The target is a MarR-family regulatory protein from Herpetosiphon. Its binding site is formed by several helices and a short glycine-isoleucine-proline loop, and mixes nonpolar side chains with polar and charged ones.

Target sequence: MAMDNLQARLAYAERIAVFYEKAGGIPRMAGRIMGWLLICDPPQQNAAELGQVLSASKGSISTMTRWLLQIGLINKTAVPGDRRDYFEIRKGTWADLLAQQFQTVGAFRELATQGLDLLTDPEGEEGARLREMRDLYTFFERELPLLIEKWRNERKE

The starting design is an 82-residue minibinder: GYTYTIEVSVTSKSGRTHTFAVVIERKEDDLEKAELYADVARELAKDLIDEEGDGYDNDKLNDRVAKALSRYANVRIYPLSQ

Predicted structure:
């Protein structure tokens, strides 16, 4: 791999890290590991390789890979003839991340319901704004999991 | 259920120290997982302090760590008295 291409790939891993820190609250080093595992070749990397390429301590790599395994975003895998653990992006990771982001939809529906319970006339004009909020988020709370399941079923083919 | 309280301290490059308690509630007794969550909270706080420098606000930083971790675990963040 040419040195210019290596630096471009590392810059990409950093962009992924910044993005998911802001969007998902994922620690910066965990995001770098994810970003590297997206574009590394071979797609499996051990802890020493991750530490070397990301210029990260053994402790940081150990903590972040355990975290990523715990929350299900990477898999541990074995290489024949090698006793070290290797890591790779888990199939299905992206659908699961998107599904987690959809959980706020139910929170908004619940907030709208709580607001309607405060009103004197929730079925009249007083409740119109909250009913619109509730109805939209009820619709998406039902439909978004179906879209993810549709995605998963299409990939089985 | 099980409740773990773990003290975490992060020191900025200028030497300013931010200390907080990570409270983790679990259905199963697993200190190692509770400690992992506290280590993740430490890394999140470190990232946020690095981003803001010495101008960070203790309460806002704690709220950001708690919000980020609440997606993945039943975790609360409390300031520690001086």
């Amino acid at each position: 791999m040419a040195m210019d291409n290596l630096q471009a790939r590392l810059a990409y891993a950093e962009r992924i890290a910044v993005f998911y820190e802001k969007a998902g609250g994922i620690p910066r080093m965990a995001g770098r590991i994810m970003g590297w595992l997206l574009i590394c070749d071979p797609p499996q990397q051990n802890a020493a390789e991750l530490g070397q390429v990301l210029s990260a301590s053994k402790g940081s790599i150990s903590t972040m890979t355990r975290w990523l395994l715990q929350i299900g975003l990477i898999n541990k895998t074995a290489v024949p003839g090698d006793r070290r653990d290797y890591f790779e992006i888990r199939k299905g990771t992206w659908a699961d991340l998107l599904a987690q982001q959809f959980q706020t939809v139910g929170a908004f529906r619940e907030l709208a319901t709580q607001g309607l319970d405060l009103l004197t006339d929730p079925e009249g004009e007083e409740g119109a704004r909250l009913r619109e909020m509730r109805d939209l988020y009820t619709f998406f709370e039902r439909e978004l999991p179906l879209l993810i399941e549709k995605w998963r079923n299409e990939r089985k083919e | 259920g099980y409740t773990y309280t773990i003290e975490v301290s992060v020191t900025s490059k200028s030497g300013r120290t931010h200390t907080f308690a990570v409270v983790i509630e679990r259905k199963e007794d697993d200190l190692e997982k509770a400690e992992l969550y506290a280590d993740v909270a430490r890394e999140l706080a470190k990232d946020l302090i690095d981003e803001e420098g010495d101008g960070y606000d203790n309460d806002k930083l704690n709220d950001r760590v708690a919000k980020a971790l609440s997606r993945y675990a039943n975790v609360r963040i409390y300031p520690l008295s001086q």

The binder's first helix initially lies against target Pro27, Met64, Arg66, Trp67 and Gln70, while its second meets the stretch from Ala23 to Gly25 and reaches Trp67 and Ile71. Each candidate is made from, and compared with, the best design so far, called the parent. All structures and effects described here are computed predictions, and none has been tested experimentally.

## Candidate 1: Leu36 to Tyr

Bearing the Leu36 to Tyr mutation, the binder is predicted to bind the target far less strongly. In the parent, this first-helix leucine rests against target Arg66 and Trp67. The tyrosine variant has no reliably modelled binding mode, which suggests that the larger, rigid ring does not fit there. Leucine is retained.

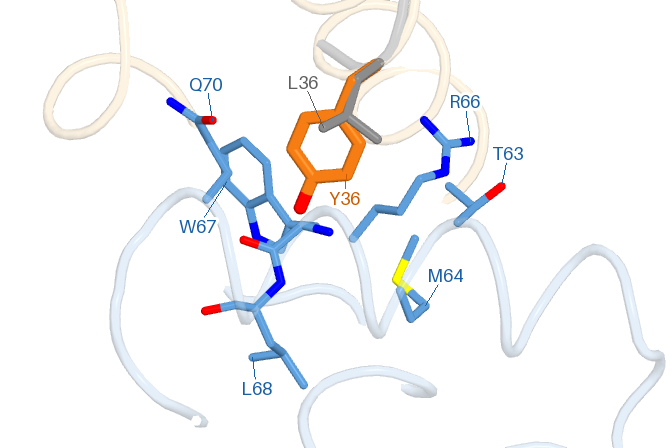
Leu36 (gray) to Tyr (orange), with the variant laid onto the parent's pose and target residues, including Arg66, Trp67 and Gln70, in blue. Each close-up shows one of several predicted models, with close polar atoms joined by dashes; the description keeps to bonds found in a majority of the models.

## Candidate 2: Val40 to Ile

The Val40 to Ile variant is assessed next, and its predicted binding is on par with the parent's. Valine, in the first helix, contacts target Pro27 and Trp67; isoleucine keeps both and also reaches Met64. The site appears to accept a slightly larger branched side chain without rewarding it, and valine stays.

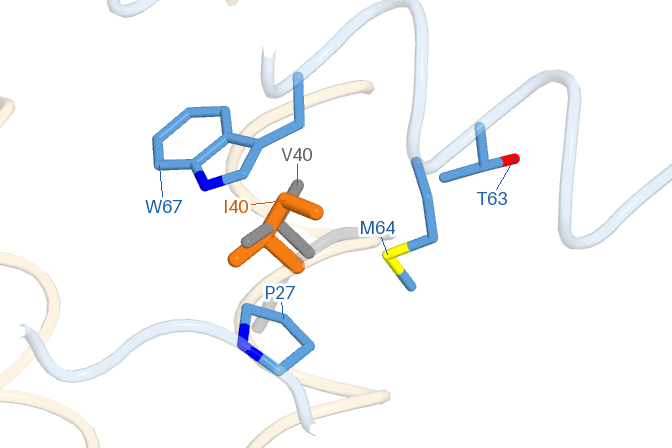
Val40 to Ile, with target Pro27, Thr63, Met64 and Trp67.

## Candidate 3: Leu36 to Phe

Set against the parent, the Leu36 to Phe variant is predicted to bind far more weakly. Leucine's fit against target Arg66 and Trp67 gives way to an uncertain placement of the binder. Since phenylalanine lacks tyrosine's hydroxyl and also fares badly, the ring itself is the likely problem. The mutation is dropped.

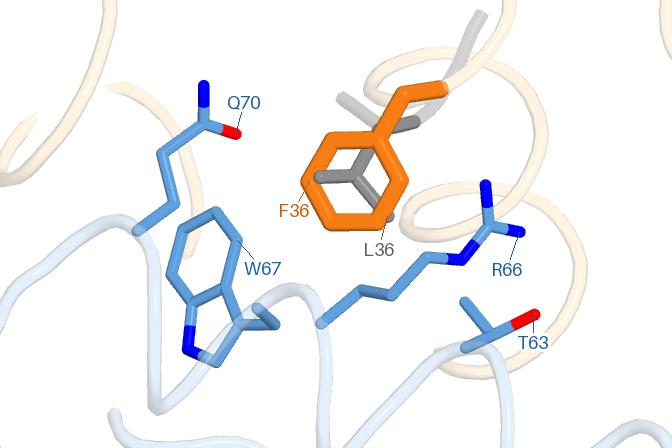
Leu36 to Phe, with target Thr63, Arg66, Trp67 and Gln70.

## Candidate 4: Tyr72 to Leu

In the Tyr72 to Leu variant, predicted recognition of the target is far poorer than in the parent. From the second helix, tyrosine hydrogen-bonds to the backbone of target Gly24 and lies against Trp67 and Ile71. Leucine offers neither the hydroxyl nor the broad ring, and no dependable complex emerges. This candidate alone cannot tell which loss matters. Tyrosine is kept.

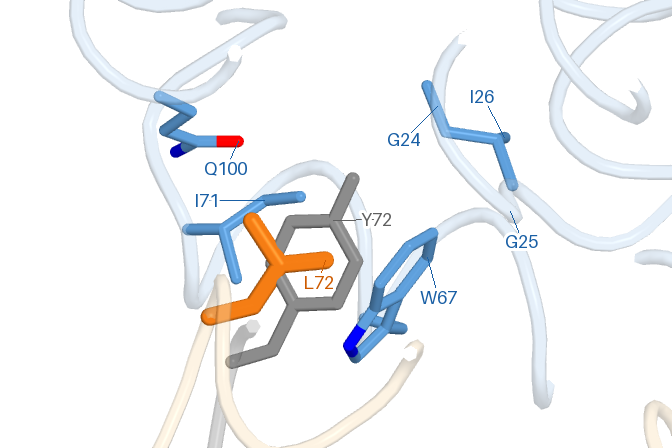
Tyr72 to Leu, with target residues including Gly24, Trp67 and Ile71.

## Candidate 5: Tyr37 to Ile and Val40 to Leu

Together, Tyr37 to Ile and Val40 to Leu amount to a large predicted setback. Both first-helix residues touch target Trp67 in the parent, and Val40 also meets Pro27; the variant's contacts cannot be assigned with confidence. Reshaping the surface that receives the tryptophan may be responsible, but neither mutation is isolated. Both are discarded.

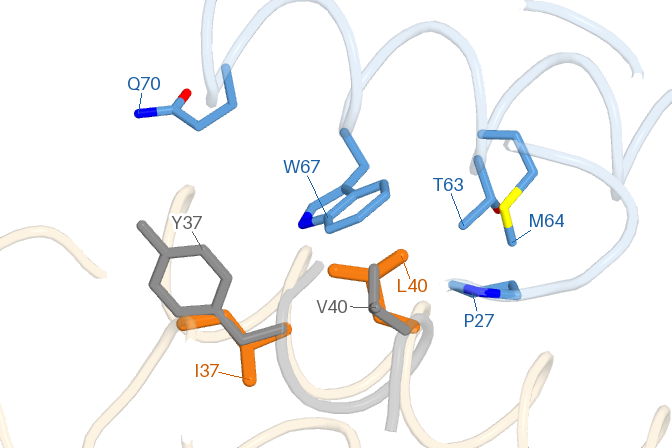
Tyr37 to Ile and Val40 to Leu, with target Pro27, Thr63, Met64, Trp67 and Gln70.

## Candidate 6: Leu69 to Lys

Against the target, the Leu69 to Lys form is predicted to perform far worse than the parent. This second-helix leucine has no stable target contact, so lost contacts do not explain why the variant cannot be reliably placed. A charge here may disturb the binder's own hydrophobic packing. The parent is unchanged.

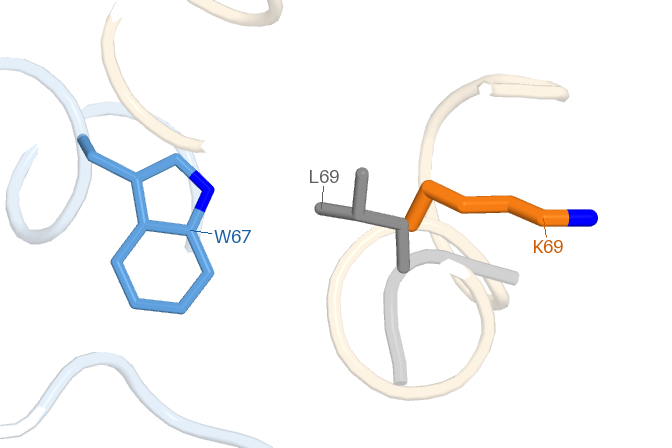
Leu69 to Lys, with target Trp67.

## Candidate 7: Lys33 to Leu

Bearing the Lys33 to Leu mutation, the binder is predicted to bind more strongly. Either residue, early in the first helix, lies against target Gln70, so the contacts do not account for the gain. Leucine removes a charge and favors helical structure, either of which might contribute. This candidate becomes the parent.

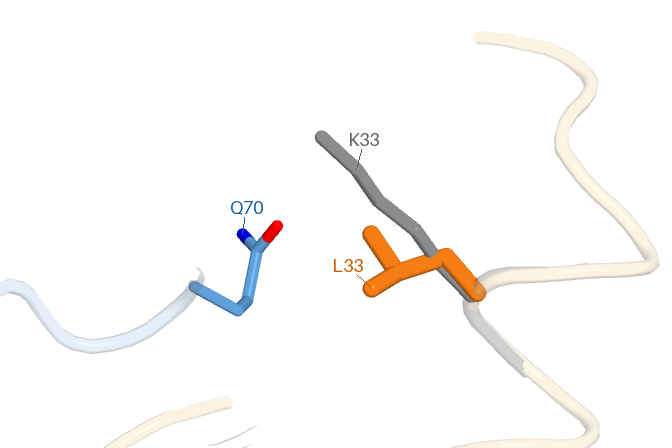
Lys33 to Leu, with target Gln70.

## Candidate 8: Leu44 to Met and Asn58 to Glu

For the variant combining Leu44 to Met with Asn58 to Glu, computed binding is stronger than the parent's. In the parent, Leu44 of the first helix touches target Ile26 and Pro27; methionine keeps only Pro27, and binder Tyr72 loses a contact with target Gln100. Position 58, in the second helix, has no lasting target contact before or after.

The contacts offer no clear explanation. Flexible methionine may settle more easily beside the proline, or glutamate may stabilize its helix better than asparagine, but the effects cannot be separated. Both mutations are carried forward.

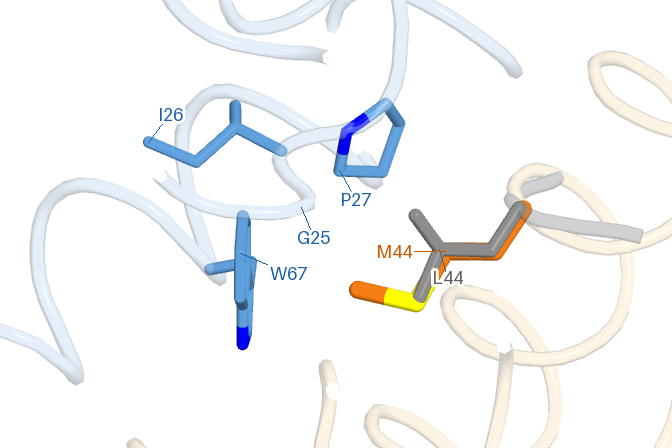
Leu44 to Met, with target Gly25, Ile26, Pro27 and Trp67.

## Candidate 9: Ala68 to Ser

Compared with the parent, the Ala68 to Ser variant is predicted to bind more tightly. Alanine, in the second helix, sits against target Gly25. Serine preserves that contact and adds a hydrogen bond to the glycine's backbone, a plausible source of the gain, since a small hydroxyl can approach where no target side chain intervenes.

Elsewhere, binder Val40 gains contact with target Met64 and binder Tyr72 regains target Gln100, while binder Asp47 loses its hydrogen bond to the backbone of target Arg28. Ser68 joins the parent.

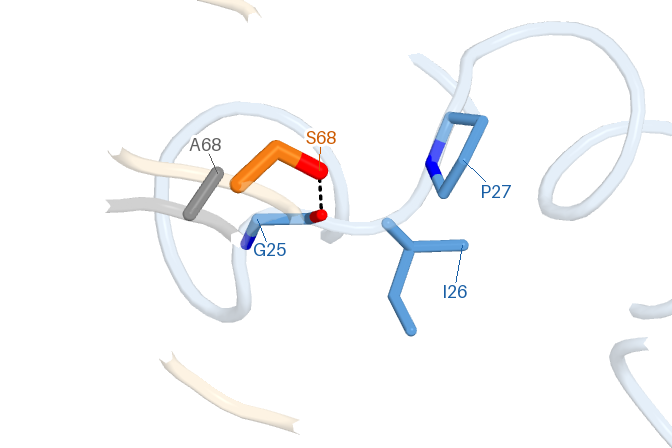
Ala68 to Ser, with target Gly25, Ile26 and Pro27.

## Candidate 10: Arg64 to Met

Arg64 to Met is predicted to be a neutral change. This arginine in the binder's second helix only grazes target Glu21, and methionine makes no persistent contact. The opposite charges apparently contribute little at such a marginal approach. The mutation is not adopted.

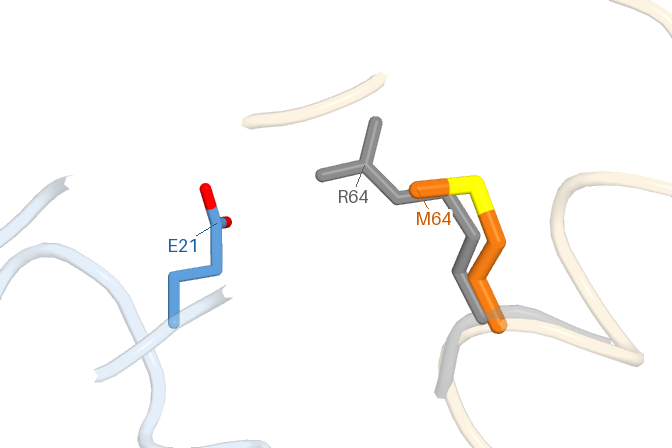
Binder Arg64 to Met, with target Glu21.

## Candidate 11: Leu36 to Trp

The Leu36 to Trp form is expected to perform far worse against the target than the parent. Leucine now nestles among target Arg66, Trp67 and Gln70, whereas tryptophan leaves the binding mode unresolved. As with tyrosine and phenylalanine, the space seems too confined for an aromatic side chain. Leucine remains.

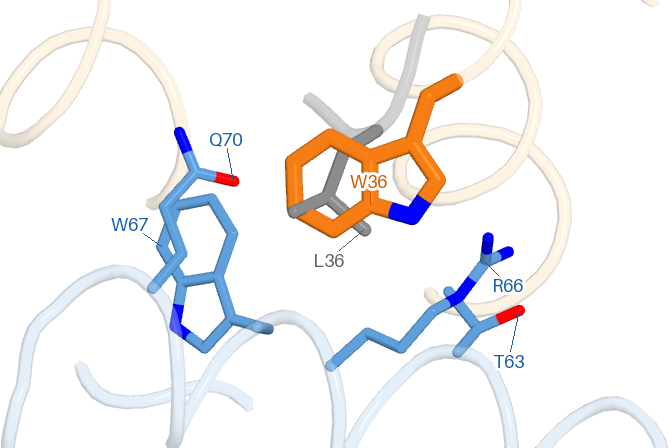
Leu36 to Trp, with target Thr63, Arg66, Trp67 and Gln70.

## Candidate 12: His18 to Tyr

With the His18 to Tyr mutation, the binder is predicted to bind less strongly. Neither residue, on the second strand, steadily touches the target, yet the first helix's contacts shift. Binder Tyr37 loses a hydrogen bond to target Trp67, Leu36 trades target Gln70 for Thr63, Val40 trades target Met64 for Pro27, and Asp39 picks up target Thr63. An indirect effect through the binder's fold is possible. Histidine is retained.

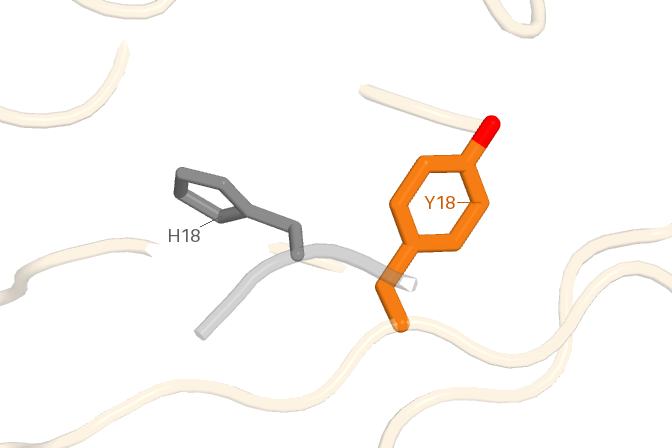
His18 to Tyr, with no target residue near enough to be drawn.

## Candidate 13: Met44 to Lys

Here the Met44 to Lys variant is assessed, and its modelled binding is far weaker than the parent's. Lysine keeps methionine's contact with target Pro27 and forms a salt bridge with Glu21. However, binder Tyr37 loses its hydrogen bonds to target Trp67 and Gln70, and binder Leu36 moves from target Gln70 to Thr63. Binder Asp47 recovers its bond to the target Arg28 backbone but approaches the similarly charged Glu21.

The salt bridge apparently cannot repay these changes, or the cost of a charge beside a nonpolar loop. Methionine stays.

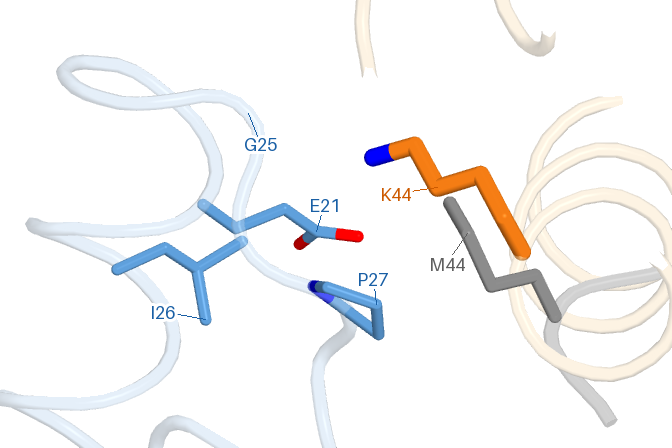
Met44 to Lys, with target Glu21, Gly25, Ile26 and Pro27.

## Candidate 14: Leu36 to Asp and Asp47 to Ile

Relative to the parent, the variant with Leu36 to Asp and Asp47 to Ile is predicted to bind far more weakly. In the parent, Leu36 contacts target Arg66, Trp67 and Gln70, while Asp47, further along the helix, just brushes Met29. The variant yields no trustworthy arrangement. Burying aspartate in place of leucine could be costly even near an arginine, although neither mutation is tested alone. Neither is kept.

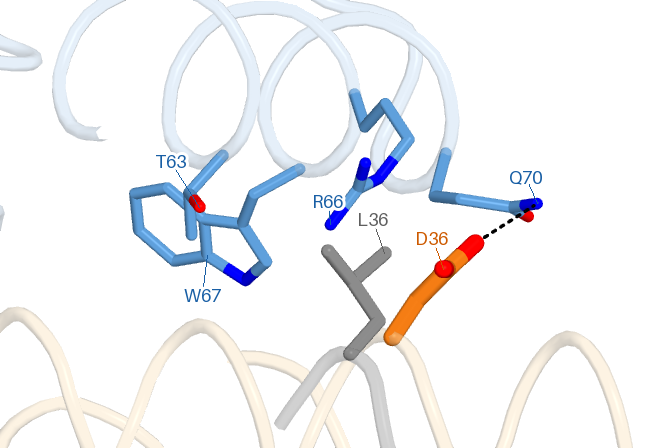
Leu36 to Asp, with target Thr63, Arg66, Trp67 and Gln70.

## Candidate 15: Leu36 to Val and Tyr72 to Phe

In the variant carrying Leu36 to Val and Tyr72 to Phe, predicted recognition is poorer than in the parent. The shorter valine holds target Arg66 and Trp67 but no longer reaches Gln70. Phenylalanine keeps the ring contacts but loses the hydrogen bond to target Gly24, and binder Glu43 gains one to target Ser60. Either mutation could be responsible on this evidence alone, and the pair is set aside.

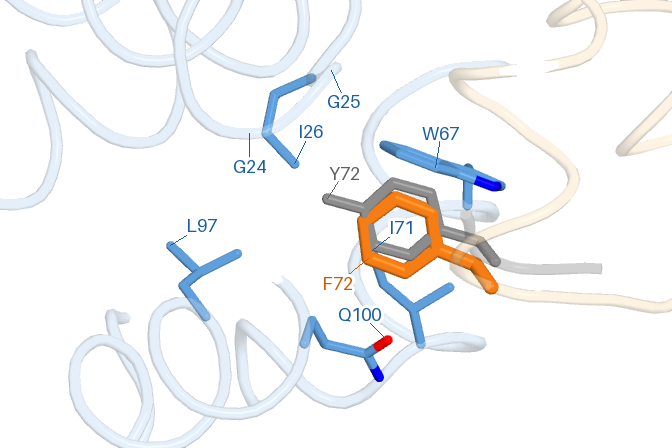
Tyr72 to Phe, with target residues including Gly24, Ile26, Trp67 and Ile71.

## Candidate 16: Tyr72 to Phe

On its own, Tyr72 to Phe is a neutral change in predicted binding. The bond to the target Gly24 backbone disappears, the ring still meets target Ile26, Trp67, Ile71 and Gln100, and binder Val40 gains contact with target Thr63. The hydroxyl thus seems dispensable, which points to the missing ring in candidate 4 and to Val36 in candidate 15. The parent keeps tyrosine.

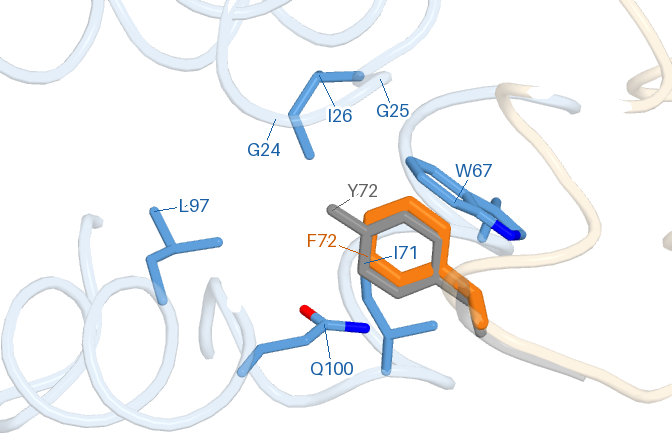
Tyr72 to Phe, with target Gly24, Gly25, Ile26, Trp67, Ile71, Leu97 and Gln100.

## Candidate 17: Arg64 to Glu

Against the target, the Arg64 to Glu form is predicted to perform on a par with the parent. Arginine's glancing approach to target Glu21 is lost, and glutamate finds no steady partner. Tolerance of both charge removal and reversal suggests that this position lies outside the working interface. Arginine stays.

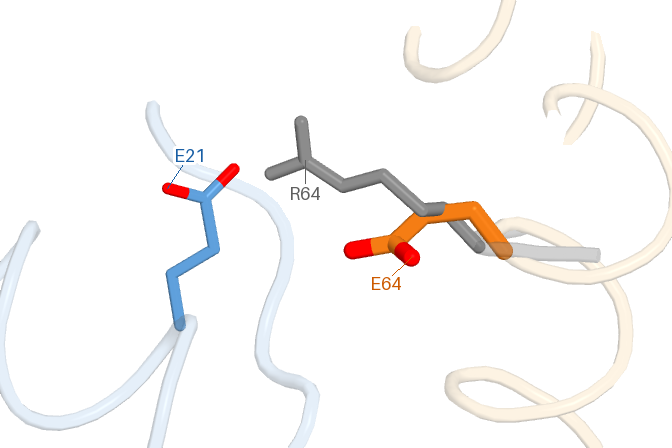
Binder Arg64 to Glu, with target Glu21.

## Candidate 18: Leu33 to Lys

Bearing Leu33 to Lys, which restores the starting residue, the binder has essentially unchanged predicted strength. Both side chains contact target Gln70. The advantage of leucine in candidate 7 may therefore depend on the rest of the sequence, or be less robust than it first appeared; the contacts do not settle this. Leucine is retained.

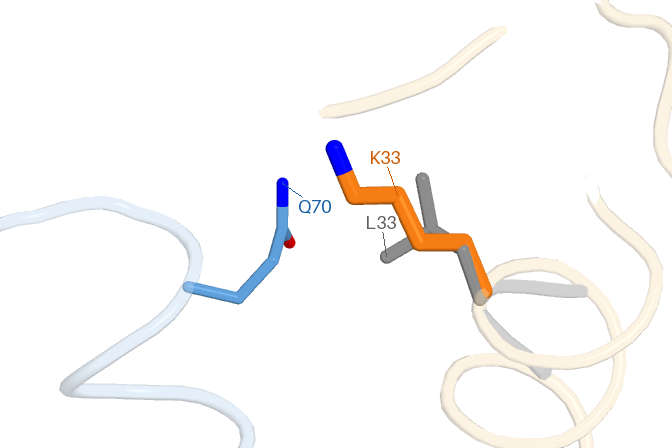
Leu33 to Lys, with target Gln70.

## Candidate 19: Ser9 to Glu

For the Ser9 to Glu variant, computed binding is about equal to the parent's. Neither residue at this first-strand position makes a lasting target contact, so the added charge probably has little bearing on the interface. The parent is unchanged.

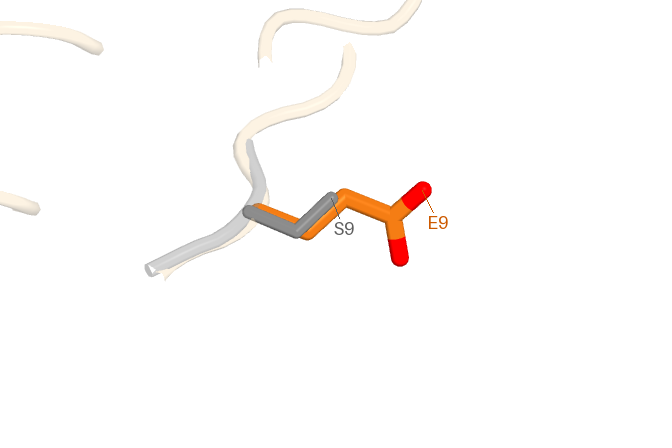
Ser9 to Glu, with no target residue near enough to be drawn.

## The final design and the target's preferences

The best design overall is candidate 9, which carries Lys33 to Leu, Leu44 to Met, Asn58 to Glu and Ala68 to Ser. It is predicted to bind far better than the starting design, and its interface is modelled with confidence.

Final sequence: GYTYTIEVSVTSKSGRTHTFAVVIERKEDDLELAELYADVAREMAKDLIDEEGDGYDEDKLNDRVAKSLSRYANVRIYPLSQ

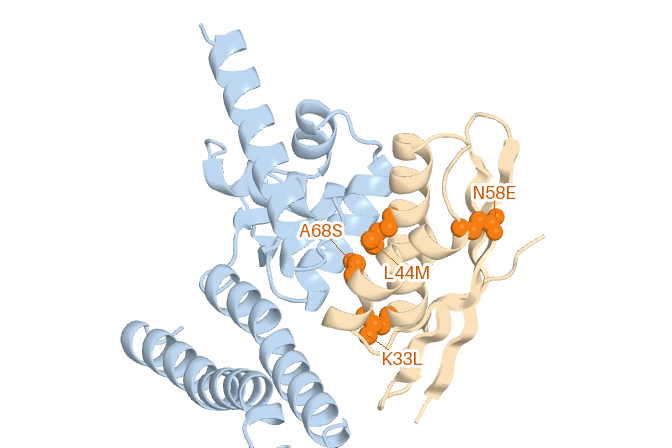
The final complex, with the target in pale blue, the binder in pale orange and side chains that differ from the start as orange spheres.

The predictions favor a first helix that fits closely around target Trp67. Binder position 36 is especially selective: leucine does best, aromatic residues fare far worse, and valine and aspartate, tried only alongside other mutations, both accompany losses. Beside it, the favored design keeps Tyr37, hydrogen-bonded to target Trp67 and Gln70, while position 40 accepts valine or isoleucine. Position 44 calls for a nonpolar side chain such as methionine against target Pro27.

On the second helix, the predictions favor a small hydrogen-bonding serine at position 68, facing the target Gly25 backbone, and an aromatic ring at 72, with or without its hydroxyl. Binder Arg71 bonds to the backbone of target Ala23, although its contribution is untested. Binder positions 9 and 64, and 33 in the final sequence, tolerate the changes tried. The choices to avoid, according to the predictions, are aromatic bulk at 36, loss of the ring at 72, lysine at 44 despite its salt bridge, and lysine at 69 or tyrosine at 18, where mutations appear to harm binding indirectly.